Q: An aspartate on one of the target's helices sits among acidic and greasy neighbours at the site in question. The target is the beta subunit of DNA polymerase III from Clostridium botulinum, and the binder is a nanobody, numbered sequentially along its chain.

Target: MKFIISRKDLLNRLNGISEAITNSSSEALLKDIVIVAGYNTLYLMGKYLDFKITLQTNCEVLEVGTILVESEIFKNIIEDIDDDYITVKSFDHNCINISSINSNLNIFTKNITTYL

Starting nanobody: QVQLVESGGGLVQPGGSLRLSCAASGIIYSIKSAGWYRQAPGKQRELVARSISEKLLIYADSVKGRFTISRDNDKSTVYLQMNSLKPEDTAVYYCNIKQRYPGTYDLKSSWGQGTQVTVSS

The two are predicted to dock like this:
């Protein structure tokens, strides 16, 4: 999986998913996010119990694919980036690289089969 | 308006230690992340250590195992413990803090004026 996206667009979708989940009940917390890179579109999905939300945004997708990441870790990294555009690329079976002009770091992904 | 004041720099022999402090004052809403950067003469400013969250810490390869970033949110203060100092650590060290202002998802960055660290025998 590899895509290039506006930091602002990505962060808006991450916050939208988080707010929708926390508004579904007083105990709801967004733990994980599924990110699906399709044809020129990124799909982001969160859930809590029976509540599911999927948001989408357009971006440049260089390689299609699916990852599962901890939402708080991913959102904190995106918030901390100064640059307008972010490249996300999967490598190995369990890692992604998040890079921009002034940022470059790697985080672990989770096994998606445990999410489904 | 946030003011950052670095302290704890100075002259130290190779193998020595220093602890840098960065005190934030003024209007402080919510410190989300903080970091230390350094700039040696004729070089670009480089990342030394960054606390993206309390548990997500990043270090430059050149300082891993020698430097430790920490913070005390109650005192609005960020620290850099520098051990086993080398001549190549000689630089001006700058503190950076990012905080969330009400009504925005973006973080606002603030920089200190820097503190000199010189490692020389």
């Amino acid at each position: 999986m590899k895509f290039i996206i506006s930091r602002k667009d990505l962060l808006n979708r991450l916050n939208g998913i988080s707010e929708a989940i926390t508004n579904s009940s007083s105990e709801a917390l967004l733990k994980d996010i599924v990110i699906v890179a399709g044809y020129n579109t990124l799909y982001l999905m969160g859930k809590y119990l029976d509540f599911k939300i999927t948001l989408q945004t357009n971006c440049e997708v260089l390689e299609v694919g699916t990852i599962l990441v901890e939402s708080e870790i991913f959102k904190n990294i995106i918030e901390d980036i100064d640059d307008d555009y972010i490249t996300v690329k999967s490598f190995d079976h369990n890692c992604i690289n998040i890079s921009s002009i002034n940022s470059n770091l790697n985080i672990f992904t989770k096994n998606i089969t445990t999410y489904l | 308006q946030v003011q950052l004041v670095e302290s704890g720099g100075g002259l130290v022999q190779p193998g020595g230690s220093l602890r840098l402090s960065c005190a934030a004052s003024g209007i402080i809403y919510s410190i989300k992340s903080a970091g230390w950067y350094r700039q040696a003469p004729g070089k670009q400013r480089e990342l030394v250590a960054r606390s993206i969250s309390e548990k997500l810490l990043i270090y430059a390869d050149s300082v891993k195992g020698r430097f430790t970033i920490s913070r005390d949110n109650d005192k609005s203060t960020v620290y850099l413990q520098m051990n086993s100092l080398k001549p190549e650590d000689t630089a001006v060290y700058y503190c950076n803090i990012k905080q969330r202002y009400p009504g925005t998802y973006d973080l606002k960055s603030s920089w200190g004026q820097g503190t000199q660290v010189t490692v020389s025998s």

How do they meet?

A: Every structure here, like every gain, loss or tie in binding, is a computational estimate rather than a measurement. The aspartate is the target's D80, contacted by the binder's S33 in CDR1, R50 and I52 in CDR2, and K98 in CDR3. Other CDR3 residues reach the target's R7, N15, E19 and E79.

Q: For the first trial, how would you categorise I52->T: affinity-enhancing, affinity-reducing or neutral?

A: Strongly affinity-reducing, by prediction. The binder's I52 rests against the target's N76, I77 and D80, whereas the threonine variant cannot be placed reliably. Threonine is smaller and more polar, so it probably covers this patch poorly. The starting design stays.

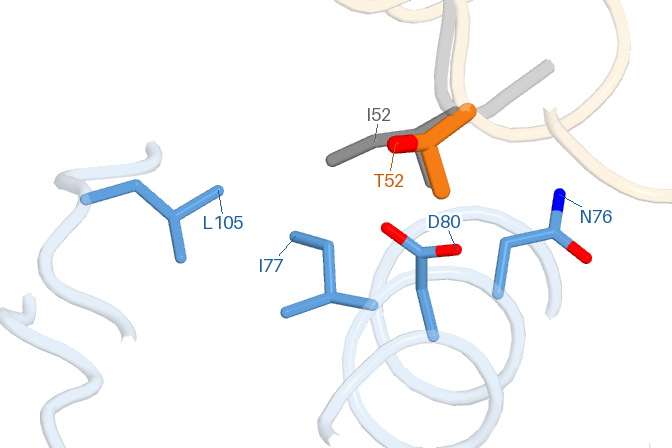
I52->T laid onto the earlier pose near target N76, I77, D80 and L105, with the old side chain gray, the new one orange and target residues blue. These views use one predicted model apiece and draw its polar contacts as dashes; the text follows the consensus of the predictions, so the two can differ.

Q: What is your verdict on R50->N with I52->L: a help, a hindrance or neither?

A: A predicted hindrance. The binder's salt bridge from position 50 to target D80 becomes a hydrogen bond, while leucine keeps the contacts isoleucine makes. Nearby, binder L56 shifts from target I77 to E72, I73 and N76, and binder I58 leaves target L105. The lost charge pairing is a plausible cause, but the mutations come together, and neither is kept.

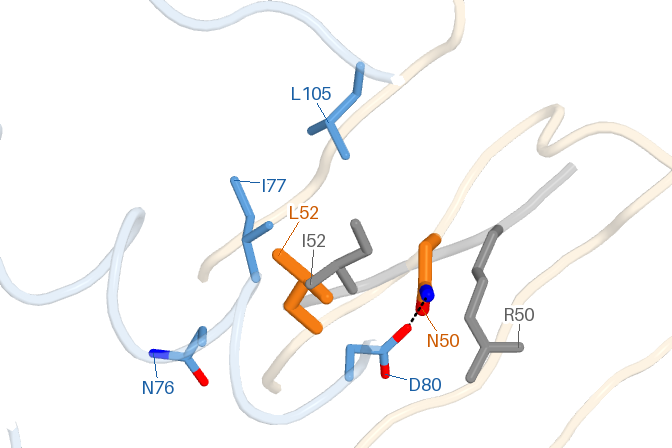
R50->N and I52->L beside target N76, I77, D80 and L105.

Q: Should S53->T be considered a gain-of-binding variant?

A: Yes, it is predicted to gain binding. Serine at this CDR2 position only grazes the target's N76, while threonine sits against it. The extra methyl group probably fills a small gap without giving up the hydroxyl. This becomes the best design so far.

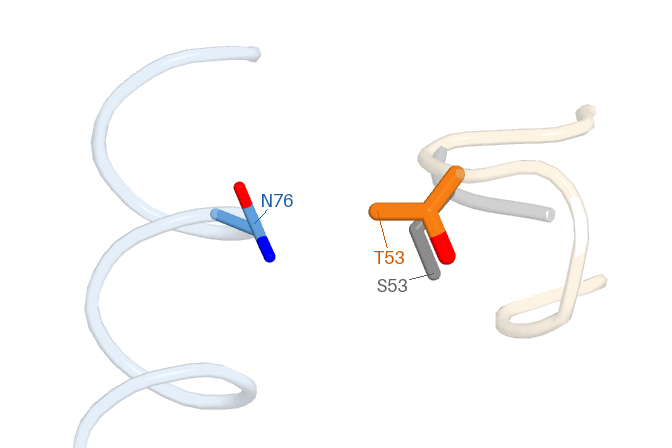
S53->T beside target N76.

Q: So if I add Y29->G and Y105->V, does binding go down?

A: No, it is expected to go up. Binder position 29, in CDR1, has no lasting target contact as either residue. In CDR3, Y105 touches target N15 and E19 in the starting design but has no stable partner in the best design so far. Valine there nestles against target K8 and L11, and its backbone hydrogen-bonds to R7.

Salt bridges also appear from binder K32 to target E79 and from binder D106 to target K8. A compact hydrophobic residue may let the loop settle closer, though this trial cannot divide the credit. Both mutations carry forward.

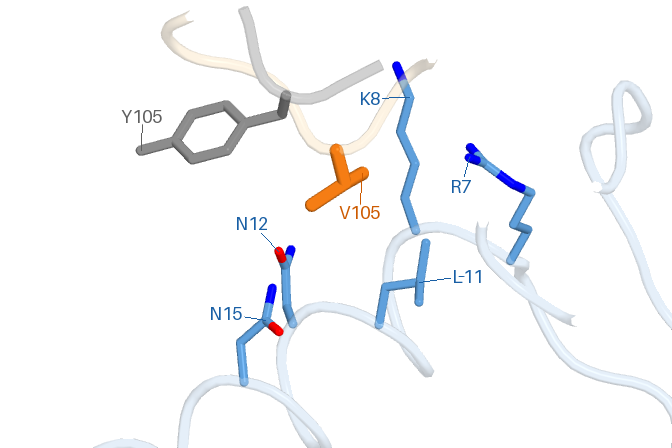
Y105->V among target R7, K8, L11, N12 and N15.

Q: Tighter or looser binding after Y101->I?

A: Tighter, in the prediction. Neither residue at this CDR3 position holds a contact with the target, so the contacts do not explain the gain. The mutation joins the best design so far.

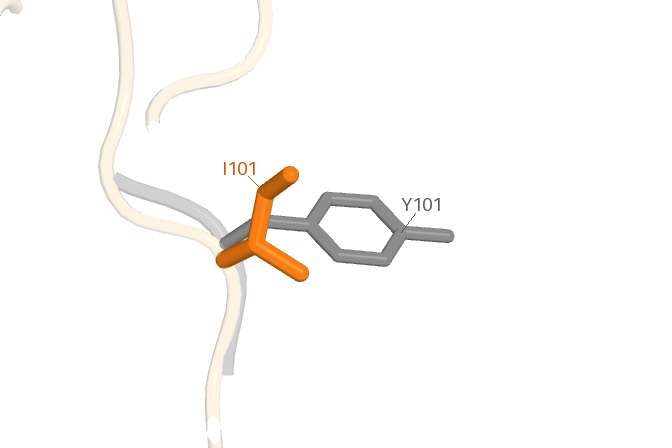
Y101->I, with no target residue close enough to draw.

Q: Is the variant with G103->D and T104->S worse at binding than the best design so far?

A: No, their predicted binding is comparable. Both CDR3 positions stay free of lasting target contacts, so the new negative charge has no evident partner. Neither mutation is adopted.

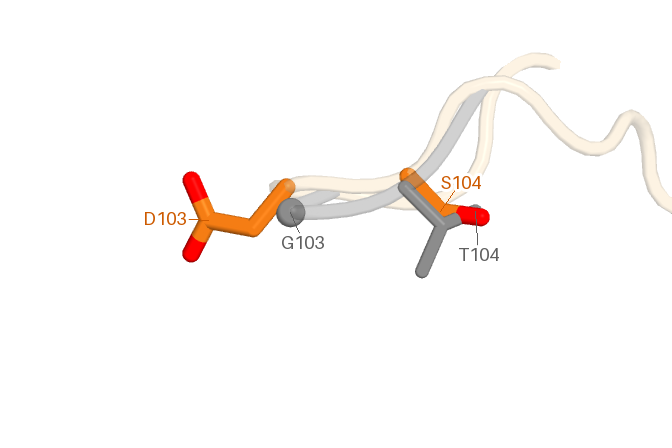
G103->D and T104->S, with no target residue within drawing range.

Q: How would you categorise T104->S alone?

A: Affinity-neutral, as computed. The mutation removes a methyl group from a side chain that does not engage the target, and serine finds no contact either. The binder keeps T104.

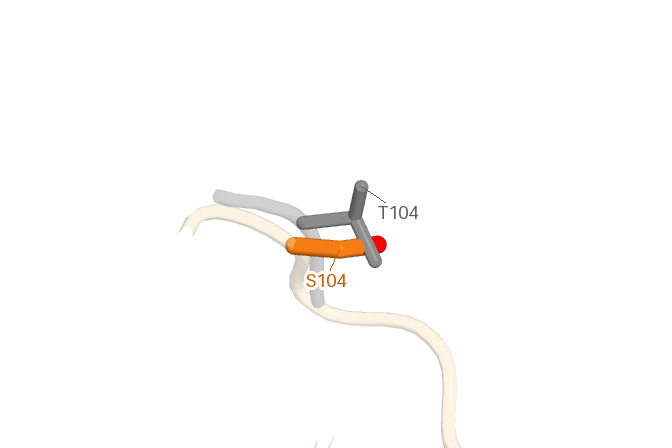
T104->S, with no target residue near enough to show.

Q: Is R50->N with L107->Y a help, a hindrance or neither?

A: A major predicted hindrance. Beforehand, binder R50 pairs with target D80, and binder L107 in CDR3 lies against target E79. Afterwards, no dependable arrangement of the complex emerges. Asparagine lacks the charge and tyrosine may crowd the space beside E79, but their effects cannot be separated. Both are dropped.

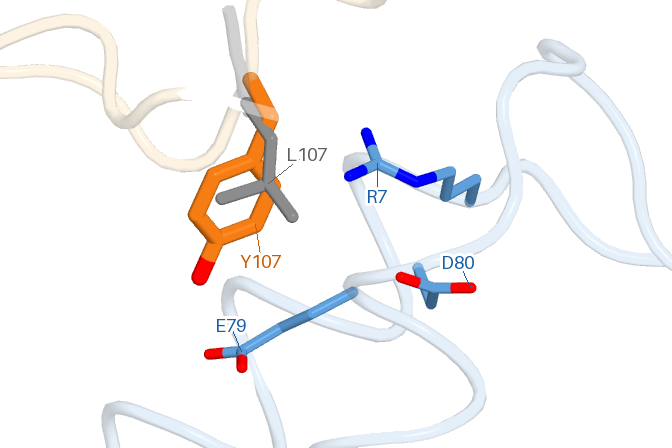
L107->Y near target R7, E79 and D80.

Q: Does K32->Y with K98->H count as a gain-of-binding variant?

A: No, it is predicted to lose a great deal of binding. Binder K32 hydrogen-bonds to target N76 and forms a salt bridge with E79. Binder K98 bridges to target D80 and D82 and hydrogen-bonds to the D80 backbone. With both replaced, the binder's position becomes uncertain. Tyrosine and a mostly uncharged histidine probably cannot satisfy this acidic cluster, so the lysines stay.

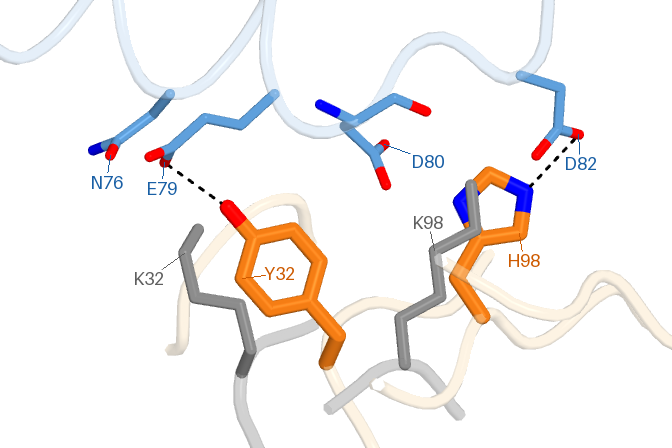
K32->Y and K98->H near target N76, E79, D80 and D82.

Q: If I introduce I28->K, does binding go down?

A: No, predicted binding holds steady. This CDR1 position makes no persistent target contact before or after. A positive charge seems to offer little without an acidic partner in reach, and I28 remains.

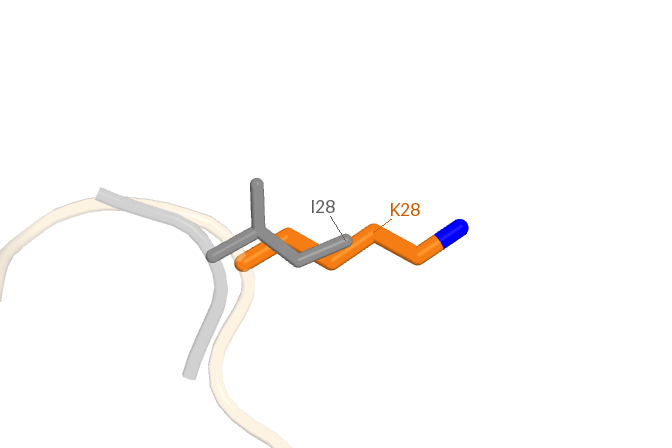
I28->K, with no target residue close enough to draw.

Q: Tighter or looser after R50->F?

A: Much looser, by prediction. Phenylalanine only brushes target D80, where arginine lies against it and forms a salt bridge. Binder I52 also loses contact with D80, and binder K98 loses its salt bridge to it. Binder K32 picks up contacts with target N76, E79 and D80, apparently without compensating. This single mutation suggests that arginine supplies charge and helps hold its neighbours in place, so R50 stays.

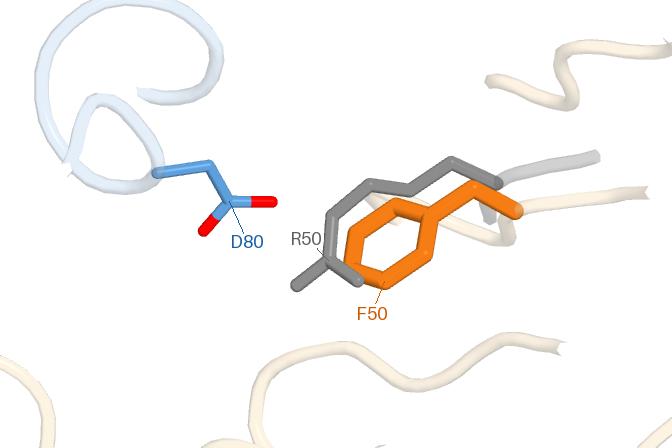
R50->F beside target D80.

Q: Is the I58->M variant a worse binder than the best design so far?

A: No, they are comparable in the model. In CDR2, I58 by now hardly reaches the target's L105, on a strand, while the longer methionine rests against it. That added contact brings no clear benefit, and I58 is retained.

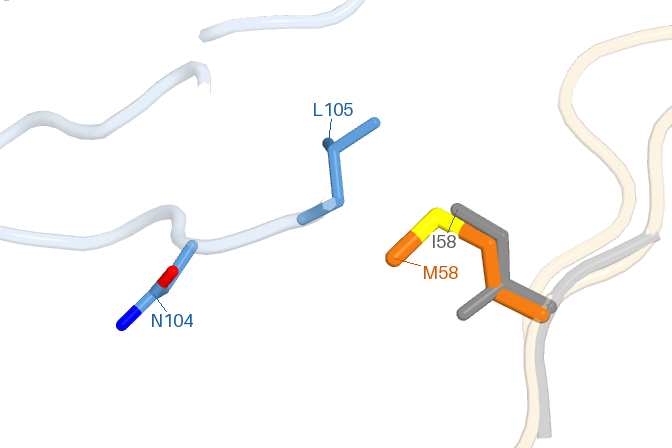
I58->M near target N104 and L105.

Q: Which category fits G29->Y, restoring the original tyrosine?

A: Affinity-neutral, according to the prediction. Neither residue engages the target. This suggests that the earlier gain from Y29->G with Y105->V comes mainly from the valine, although the design now also carries I101. G29 stays.

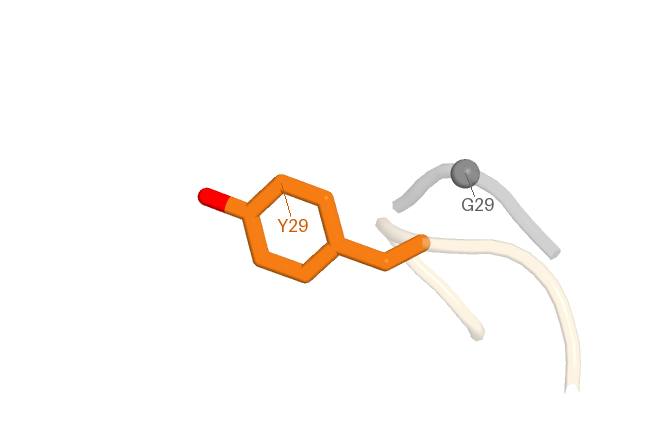
G29->Y, with no target residue within drawing range.

Q: What is your verdict on I52->R?

A: A severe predicted hindrance. Isoleucine's fit against target N76, I77 and D80 gives way to a complex with no trustworthy placement. Arginine might seem suited to D80, but it is long and charged, and target I77 is hydrophobic. Together with the threonine result, this suggests a need for a nonpolar side chain of about isoleucine's size. I52 is kept.

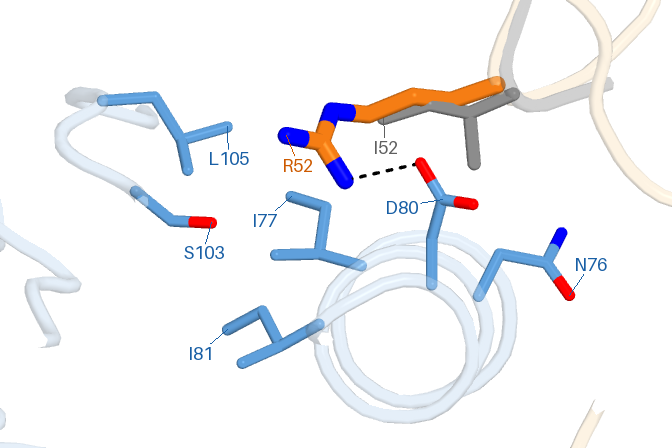
I52->R near target N76, I77, D80, I81, S103 and L105.

Q: Should L56->F be considered a gain-of-binding variant?

A: No, the computed effect is neutral. In CDR2, leucine touches target I77, while phenylalanine spreads across the target's I73, I77, L105 and I107. Binder I58 also settles against target L105. The ring suits this greasy surface, yet the broader contact gives no evident advantage, for reasons the contacts do not reveal. L56 stays.

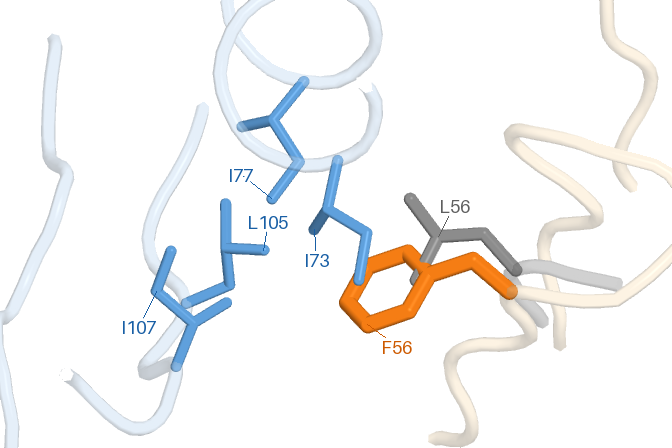
L56->F among target I73, I77, L105 and I107.

Q: So if I introduce K98->Y, does binding go down?

A: Yes, it is predicted to drop sharply. Lysine links to target D80 and D82, and with tyrosine the model cannot settle on how the binder sits. Here position 98 changes alone, so losing this lysine is enough to do the damage. A bulky neutral ring probably cannot replace a flexible positive side chain between the aspartates. K98 remains.

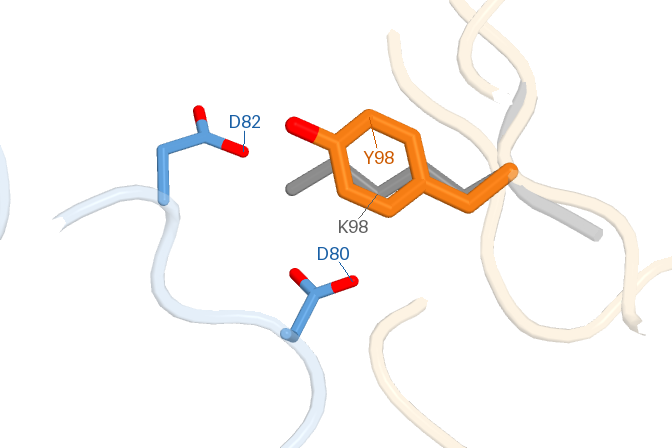
K98->Y laid onto the earlier pose beside target D80 and D82.

Q: Tighter or looser with K32->H and V105->E?

A: Far looser, as modelled. Histidine at binder position 32 touches target N76 and hydrogen-bonds to its backbone, but the salt bridge to E79 is gone. Glutamate at binder position 105 hydrogen-bonds to target N15, giving up valine's contacts with R7, K8 and L11. Binder D106 loses its bridge to target K8, while binder I58 gains contact with target L105. Lost charge pairing and lost hydrophobic contact may both contribute, and neither mutation is kept.

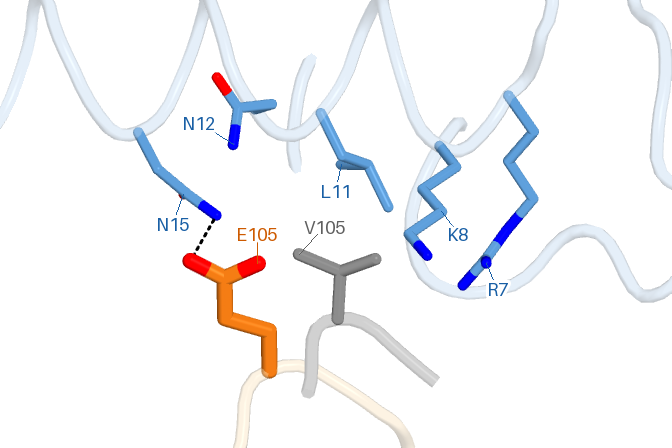
V105->E among target R7, K8, L11, N12 and N15.

Q: Which design comes out best overall?

A: The one carrying Y29->G, S53->T, Y101->I and Y105->V. It is predicted to bind far better than the starting nanobody, with a confidently modelled interface.

Final nanobody: QVQLVESGGGLVQPGGSLRLSCAASGIIGSIKSAGWYRQAPGKQRELVARSITEKLLIYADSVKGRFTISRDNDKSTVYLQMNSLKPEDTAVYYCNIKQRIPGTVDLKSSWGQGTQVTVSS

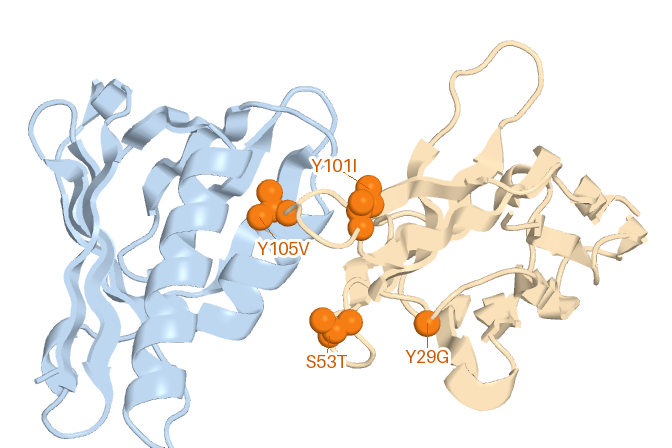
The whole final complex, with the target pale blue, the binder pale orange and side chains that differ from the start as orange spheres.

Q: What does this target want from a binder?

A: The predictions favor long, positive side chains facing the target's acidic cluster. Binder R50 at target D80 and binder K98 at D80 and D82 have the clearest support. Binder K32 and R100 pair with target E79, though K32 changes only alongside other mutations and R100 is untested.

They also favor closely fitting side chains at the helices: isoleucine at binder position 52 against target N76, I77 and D80, threonine at 53 against N76, and valine at 105 against K8 and L11. The binder's S33 at target D80, D106 at R7 and K8, and L107 at E79 add contacts whose individual worth is unknown. Isoleucine at binder position 101 is preferred to tyrosine without a visible contact to explain it.

The things to avoid are aromatic replacements for binder R50 or K98, polar or charged residues at 52, and probably the loss of K32 or V105. Extra hydrophobic contact from binder positions 56 and 58 brings no predicted gain, nor do the mutations tried at 28, 29, 103 and 104, which stay clear of the target.